Researcher: The target is a two-component system response regulator from Nitrospinota, with this sequence: MTIIDKVSGTRGKILVIDDEEDVREVLRLHLESAKYTVLEASDGQEALKMMESGSNLLQVGLIICDIRMPKVNGIEAIDFLKQHAPSIPIIVITGYPDSELAVSLLKKGVRDYMVKPVEKEKLLAKVKEILAAPQDFQYA

The starting design is an 83-residue minibinder: SKSPNQILKDVWRKYNRKITKVADDVEDGLKSNKDAKKSLKKIKKELLKEMKSLYKAGIDTFLAKVVEKYQLKLIDALIEILQ

Predicted complex (target, then binder):
């Protein structure tokens, strides 16, 4: 274990943002089965408060954000998160697929756009892929 | 000419590379913990001076503050672990 890994916790913390407790619980259980530490927030402001706590800014390796509401809210939330955590990759999960929204989010630097329901193995494979890459500035 | 976002991206990458190199040198046995802490304190001063220069040049944005905060947290956490 490198000294960088000791500081970053191997970036094994994953922040899940979803206003539905049931969805967060399923995601949490999937991620914890793979030994990731899960931080939960119901909205972007709660997520930021959590990110500013302790070493979370250095130790969160991924944000999973569920966009349930109309496209405007989802785009605004992504812009907000990217401004506050520019080095942390973001996956969007939605039950309301929209190809124009998907293209827009990918152009904003979202790492993936996934449609609910997301199978456990597909989620874990994507998370592993993203966390294997070095963390970098996500603004385009 | 570079946009403010590109300037801040370059700053983030520059200092991340400088900081990571110090940690790598310790892992490789090329630096003692004492010398690494000295290097990190020097990098911290360089970062603060460079950010001050950017603010004076009009790049005083929320994103600039976030870039500075992230690099400072990383430096301080490494110094603490190298005690």
């Amino acid at each position: 274990m490198t000294i960088i890994d000791k500081v970053s916790g191997t970036r094994g913390k994953i922040l899940v943002i979803d206003d539905e407790e049931d969805v967060r619980e399923v995601l949490r259980l999937h991620l914890e089965s793979a030994k990731y530490t899960v931080l939960e927030a119901s909205d972007g402001q709660e997520a930021l408060k959590m990110m500013e706590s302790g070493s979370n800014l250095l130790q969160v390796g991924l944000i999973i954000c569920d966009i349930r509401m109309p496209k405007v809210n989802g785009i605004e939330a992504i812009d907000f998160l990217k401004q506050h955590a520019p080095s942390i990759p973001i996956i969007v999960i939605t039950g309301y697929p929209d190809s124009e929204l998907a293209v827009s989010l990918l152009k904003k630097g979202v790492r993936d756009y996934m449609v609910k329901p997301v199978e456990k193995e597909k989620l874990l494979a994507k998370v592993k892929e993203i966390l294997a890459a070095p963390q970098d500035f996500q603004y385009a | 000419s570079k946009s403010p976002n590109q300037i801040l991206k370059d700053v983030w990458r520059k200092y991340n590379r400088k900081i990571t190199k110090v940690a790598d040198d310790v892992e490789d046995g090329l630096k003692s913990n004492k010398d690494a802490k000295k290097s990190l304190k020097k990098i911290k001063k360089e970062l603060l001076k460079e950010m001050k220069s950017l603010y004076k040049a009009g790049i005083d944005t929320f994103l600039a503050k976030v870039v500075e905060k992230y690099q400072l947290k990383l430096i301080d956490a490494l110094i603490e672990i190298l005690q």

Where do they meet?

Modeller: Binder helices 1 and 3 cover a largely hydrophobic surface. It includes I3, I4 and V7 near the target's N-terminus, L57 and L58 on another helix, the stretch from H84 to S87, and a C-terminal loop carrying D136, F137 and Y139. All structures and effects on binding here are computed, not measured. Each variant is compared with the best design so far, which we call the parent sequence.

Researcher: Binder E27 rests against target T2 and hydrogen-bonds to the backbone of I3. How does E27D alter recognition of the target?

Modeller: Predicted recognition improves greatly, and this variant becomes the parent sequence. Aspartate keeps both interactions and also packs against target I3, while binder W12 gains contact with target Q135. The shorter side chain probably holds its carboxylate more neatly against the exposed backbone at the start of the target's helix.

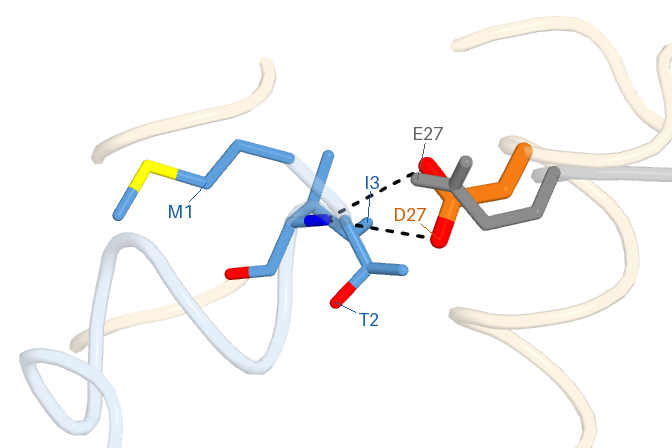
E27D beside target M1, T2 and I3, with the old side chain gray, the new one orange and target residues blue. Each close-up shows one of several predicted models, with close polar atoms joined by dashes; the text counts only contacts that most of the models share.

Researcher: Binder L8 grazes target F137, while binder Y70 lies on target L57 and L58 and hydrogen-bonds to Q135. Is L8I+Y70E worse at binding than the parent sequence?

Modeller: Yes, it is predicted to be far worse, with no reliable bound arrangement. A carboxylate facing two leucines is the likelier problem, though the swaps are not separated.

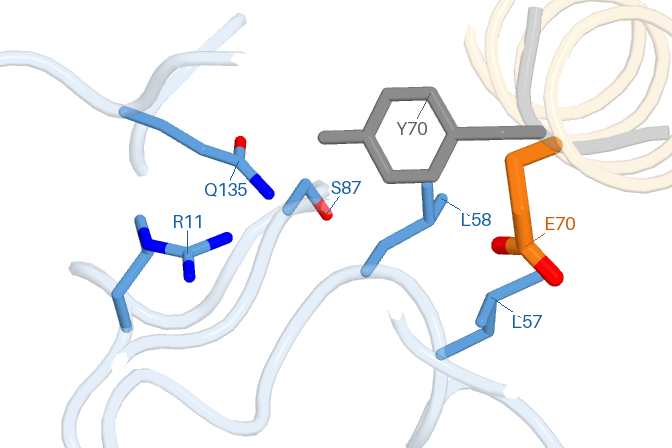
Y70E overlaid on the parent's pose, near target L57, L58 and Q135.

Researcher: Binder K73 leans on target L57, and binder L74 lightly touches target I4, V7 and L58. How does K73R+L74P change affinity?

Modeller: Expected affinity falls sharply, and no convincing complex emerges. Proline lacks the backbone NH needed for helical hydrogen bonding and may distort helix 3, but the arginine could contribute too.

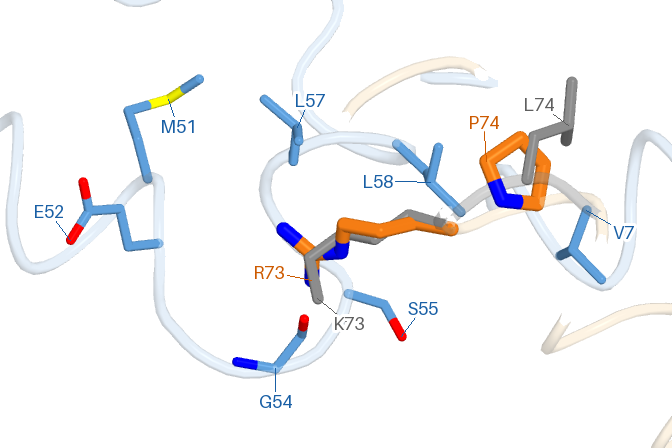
K73R+L74P overlaid on the parent's pose, near target V7, L57 and L58.

Researcher: Binder D27 meets target T2 and I3, and binder Y70 meets target L57, L58 and Q135. Would D27F+Y70R hold the target more firmly?

Modeller: No, much less firmly in the prediction, which leaves the binder's placement uncertain. Phenylalanine cannot make aspartate's hydrogen bond, and arginine brings charge to the leucine patch. Either could be responsible.

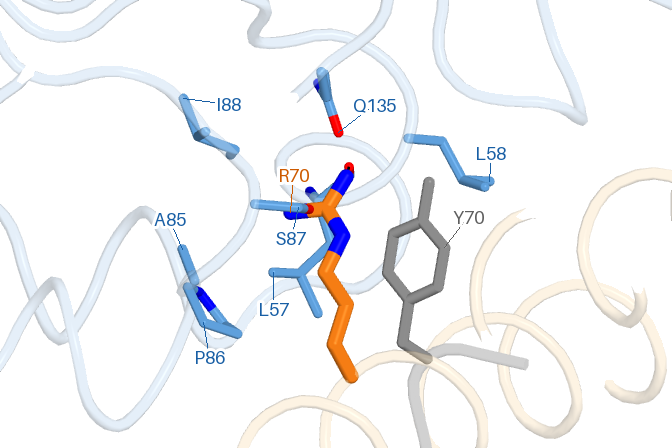
Y70R with target L57, L58, S87 and Q135.

Researcher: Binder V67 sits against target F137. Is binding worse or better with V67W?

Modeller: Worse, as modelled. Tryptophan still contacts F137, but binder W12 loses target S87 and Q135, suggesting that the larger ring disturbs nearby packing.

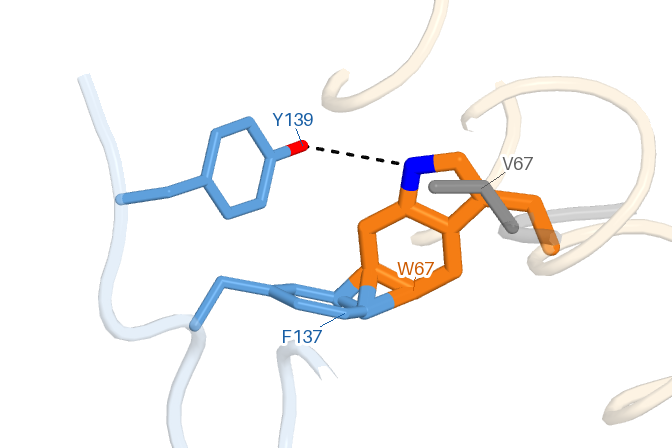
V67W with target F137 and Y139.

Researcher: Binder L78 nestles among target I3, I4 and V7. What does L78F do to recognition?

Modeller: Computed recognition worsens greatly, and the binder has no well-defined position. Both side chains are hydrophobic, so the likely problem is fitting a larger, rigid ring into a space that suits leucine.

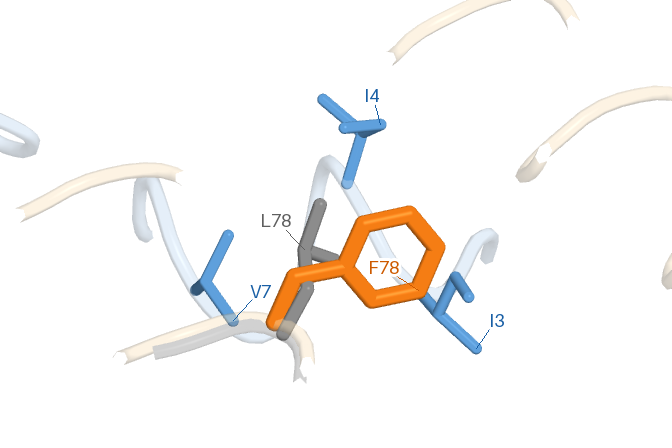
L78F overlaid on the parent's pose, among target I3, I4 and V7.

Researcher: Binder N5 contacts target Y139, and binder R13 forms a salt bridge with target D136. Does N5Q+R13H bind worse than the parent sequence?

Modeller: No, it is predicted to be about equivalent, and the parent sequence stays. Glutamine makes no lasting contact, and histidine only brushes D136. Binder W12 also loses target Q135 and D136, and binder Y70 loses its hydrogen bond. These polar contacts appear to contribute little, perhaps because water competes for them.

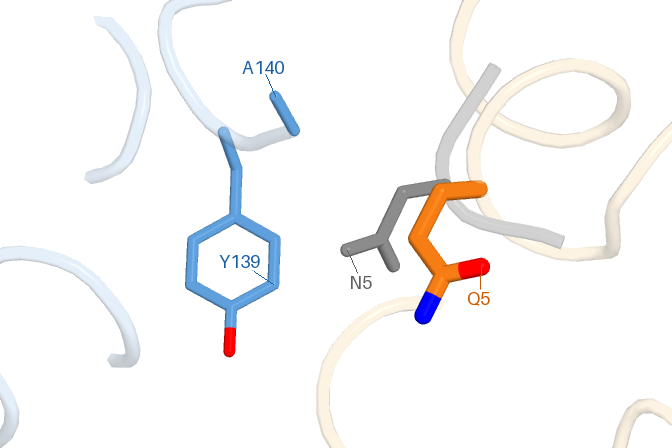
N5Q with target Y139 and A140.

Researcher: Binder A23 lies against target I3 and I4. How does A23Q change affinity?

Modeller: It is expected to lower affinity greatly, with no dependable binding mode. Alanine probably lets the helices approach closely, leaving little room for a long, polar side chain.

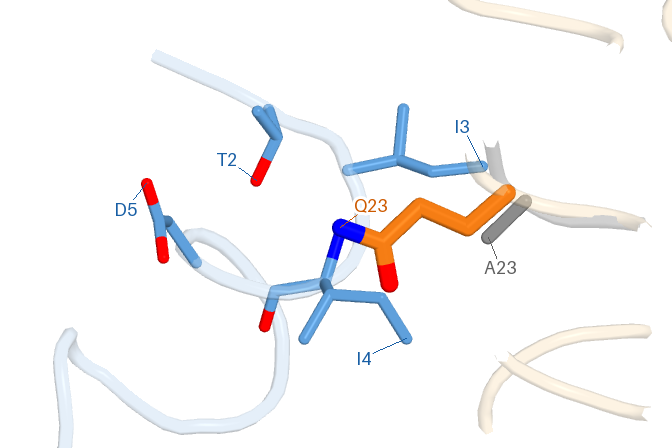
A23Q overlaid on the parent's pose, beside target T2, I3, I4 and D5.

Researcher: Binder L8 only skims target F137. Would L8P give a firmer hold?

Modeller: No, the modelled hold is about as firm as before, and the swap is not kept. Proline has no stable target contact, binder D27 loses its packing against target I3, and binder V67 loses target F137. Proline usually strains a helix, and the contacts do not explain this tolerance.

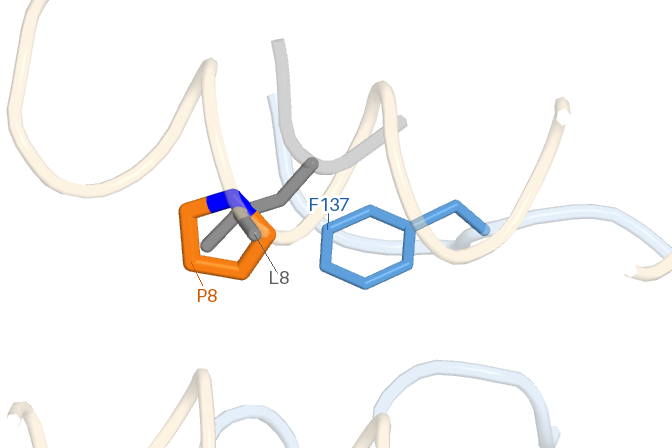
L8P with target F137.

Researcher: At that same leucine near target F137, is binding worse or better with L8F?

Modeller: Neither; predicted binding is essentially unchanged, so leucine stays. The ring still only grazes F137, and binder L82 loses contact with target I3. The added bulk apparently buries little extra surface.

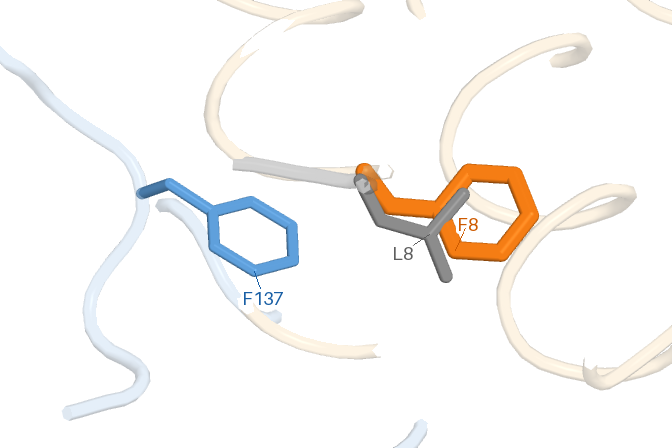
L8F with target F137.

Researcher: Binder Y70 covers target L57 and L58 and hydrogen-bonds to Q135. How does Y70H alter recognition?

Modeller: Computed recognition is about the same, and tyrosine stays. Histidine makes only light contact with target L57, L58, S87 and Q135. A smaller, mostly neutral ring may be enough here, and tyrosine's hydrogen bond again looks dispensable.

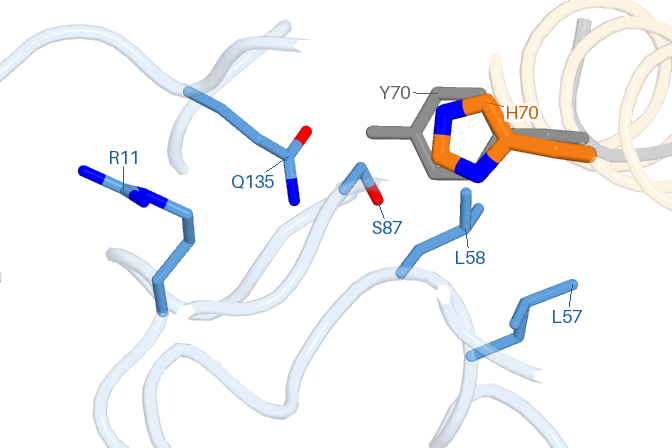
Y70H with target L57, L58, S87 and Q135.

Researcher: Binder L74 just reaches target I4, V7 and L58. Is L74G worse at binding than the parent sequence?

Modeller: Yes, far worse by prediction, with no trustworthy docking. Glycine removes hydrophobic bulk and makes a helix more flexible, so leucine may support the binding surface more than its light contacts suggest.

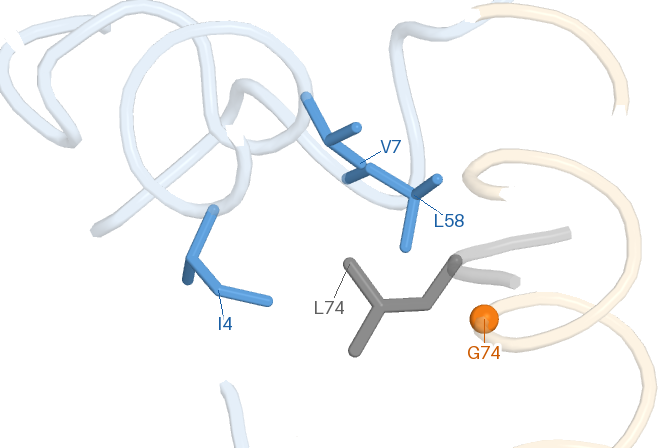
L74G with target I4, V7 and L58.

Researcher: Returning to binder A23, against target I3 and I4, how does A23V change affinity?

Modeller: Predicted affinity drops steeply. Valine still touches both isoleucines, but binder W12 loses target Q135 and D136. Together with A23Q, this suggests a size limit: even a modest hydrophobic enlargement may shift how the binder sits.

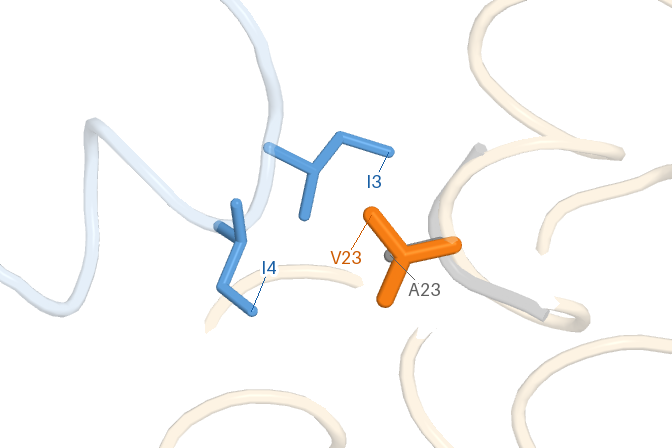
A23V with target I3 and I4.

Researcher: Binder K9 lies along target F137, and binder L74 borders target I4, V7 and L58. Would K9E+L74R hold on more firmly?

Modeller: No, the expected hold is far weaker, and the complex is poorly defined. Arginine in a hydrophobic setting is a plausible cause, consistent with L74G, but the charge reversal at binder position 9 may also matter.

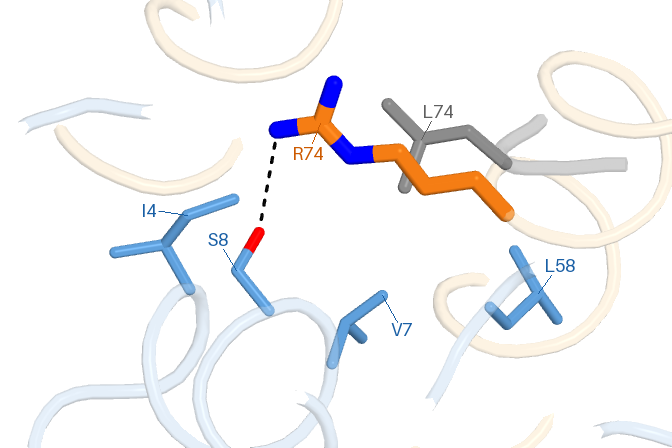
L74R with target I4, V7, S8 and L58.

Researcher: Binder D27 contacts target T2 and hydrogen-bonds to I3, which binder L82 also touches. Is binding worse or better with D27Y+L82V?

Modeller: Much worse in the prediction, with no credible bound structure. As in the variant containing D27F, a bulky ring replaces the small hydrogen-bond acceptor. That may be the cause, though neither variant isolates it.

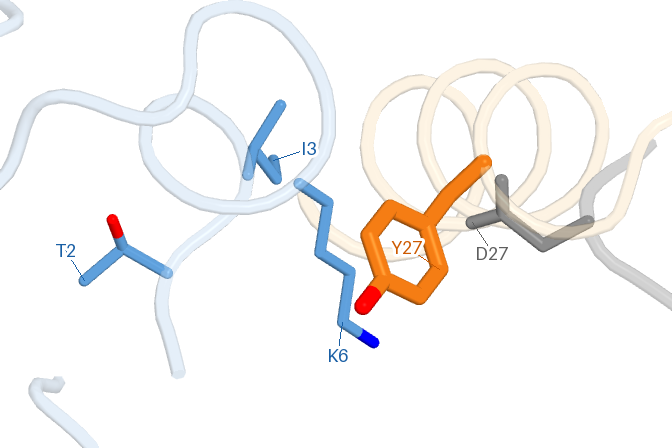
D27Y with target T2, I3 and K6.

Researcher: Binder T20 touches target I4. How does T20Y alter recognition?

Modeller: Modelled recognition improves, and T20Y joins E27D in the parent sequence. Tyrosine keeps the I4 contact, although binder W12 loses target Q135 and binder D27 loses its packing against target I3. The broad ring probably covers the isoleucine better than threonine does.

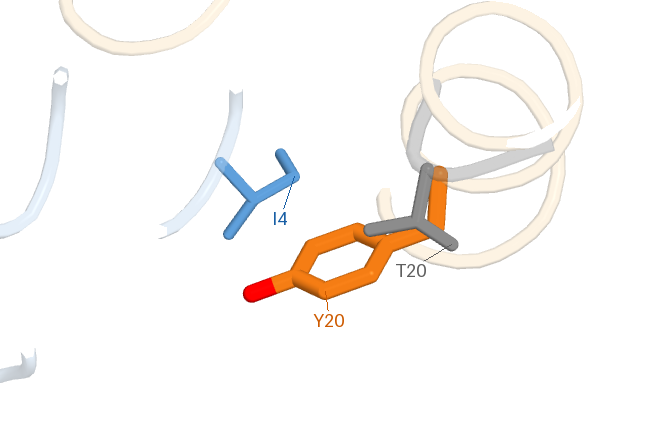
T20Y with target I4.

Researcher: In this parent sequence, binder L8 still brushes target F137. Is L8V worse at binding?

Modeller: Yes, it is predicted to be worse, so leucine stays. Valine makes no persistent target contact, but neither does the tolerated proline, so contacts alone do not explain the result. The two swaps also have different parent sequences.

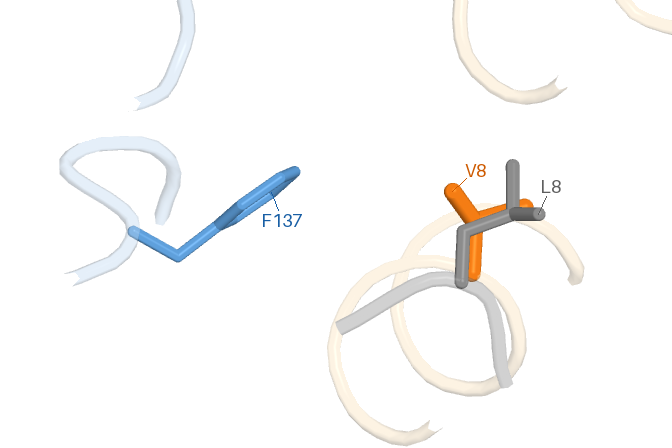
L8V with target F137.

Researcher: Binder F62 rests on target H84, and binder V66 on target P86. How does F62P+V66A change affinity?

Modeller: It is predicted to raise affinity, and both swaps are kept. Proline retains the H84 contact, alanine touches both H84 and P86, and binder K69 now reaches target L57. Smaller side chains may let helix 3 settle closer, and proline is often comfortable near the start of a helix. Neither swap can be credited alone.

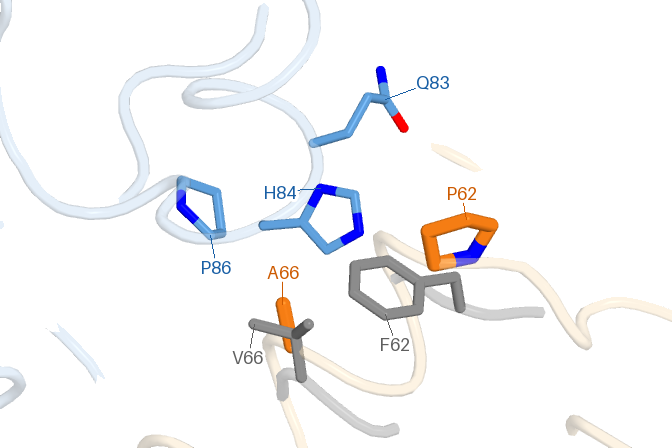
F62P+V66A with target Q83, H84 and P86.

Researcher: Which design ranks highest overall?

Modeller: The one carrying T20Y+E27D+F62P+V66A, with this sequence: SKSPNQILKDVWRKYNRKIYKVADDVDDGLKSNKDAKKSLKKIKKELLKEMKSLYKAGIDTPLAKAVEKYQLKLIDALIEILQ

Its predicted binding is far better than the starting design's, and its interface is modelled with confidence. In that complex, binder K69 also forms a salt bridge with target E52, and binder K73 hydrogen-bonds to the backbone of target G54.

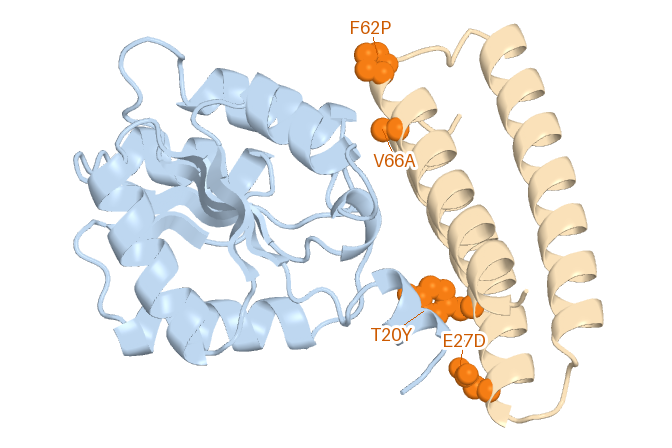
The whole final complex, with the target pale blue, the binder pale orange and the side chains of T20Y, E27D, F62P and V66A as orange spheres.

Researcher: What does this target want from a binder?

Modeller: The predictions favor a close fit around target I3, I4 and V7. On the binder, that means aspartate at 27 to accept the backbone hydrogen bond, a small alanine at 23, a broad tyrosine at 20, and leucines at 74 and 78. Opposite target H84 and P86, they favor the compact pair of binder P62 and A66.

Facing target L57 and L58, either tyrosine or histidine serves at binder position 70. Binder W12 and L63 pack against the target's C-terminal loop in both the starting and final designs, though no swap tests them. The salt bridge from binder R13 looks dispensable, and none of the replacements at position 8 offers a gain.

The predictions argue against enlarging binder A23, putting large rings at 67 or 78, or reducing L74 to glycine. Aromatic residues at 27, charged residues at 70 or 74, and proline at 74 also look risky, although that evidence comes only from paired swaps.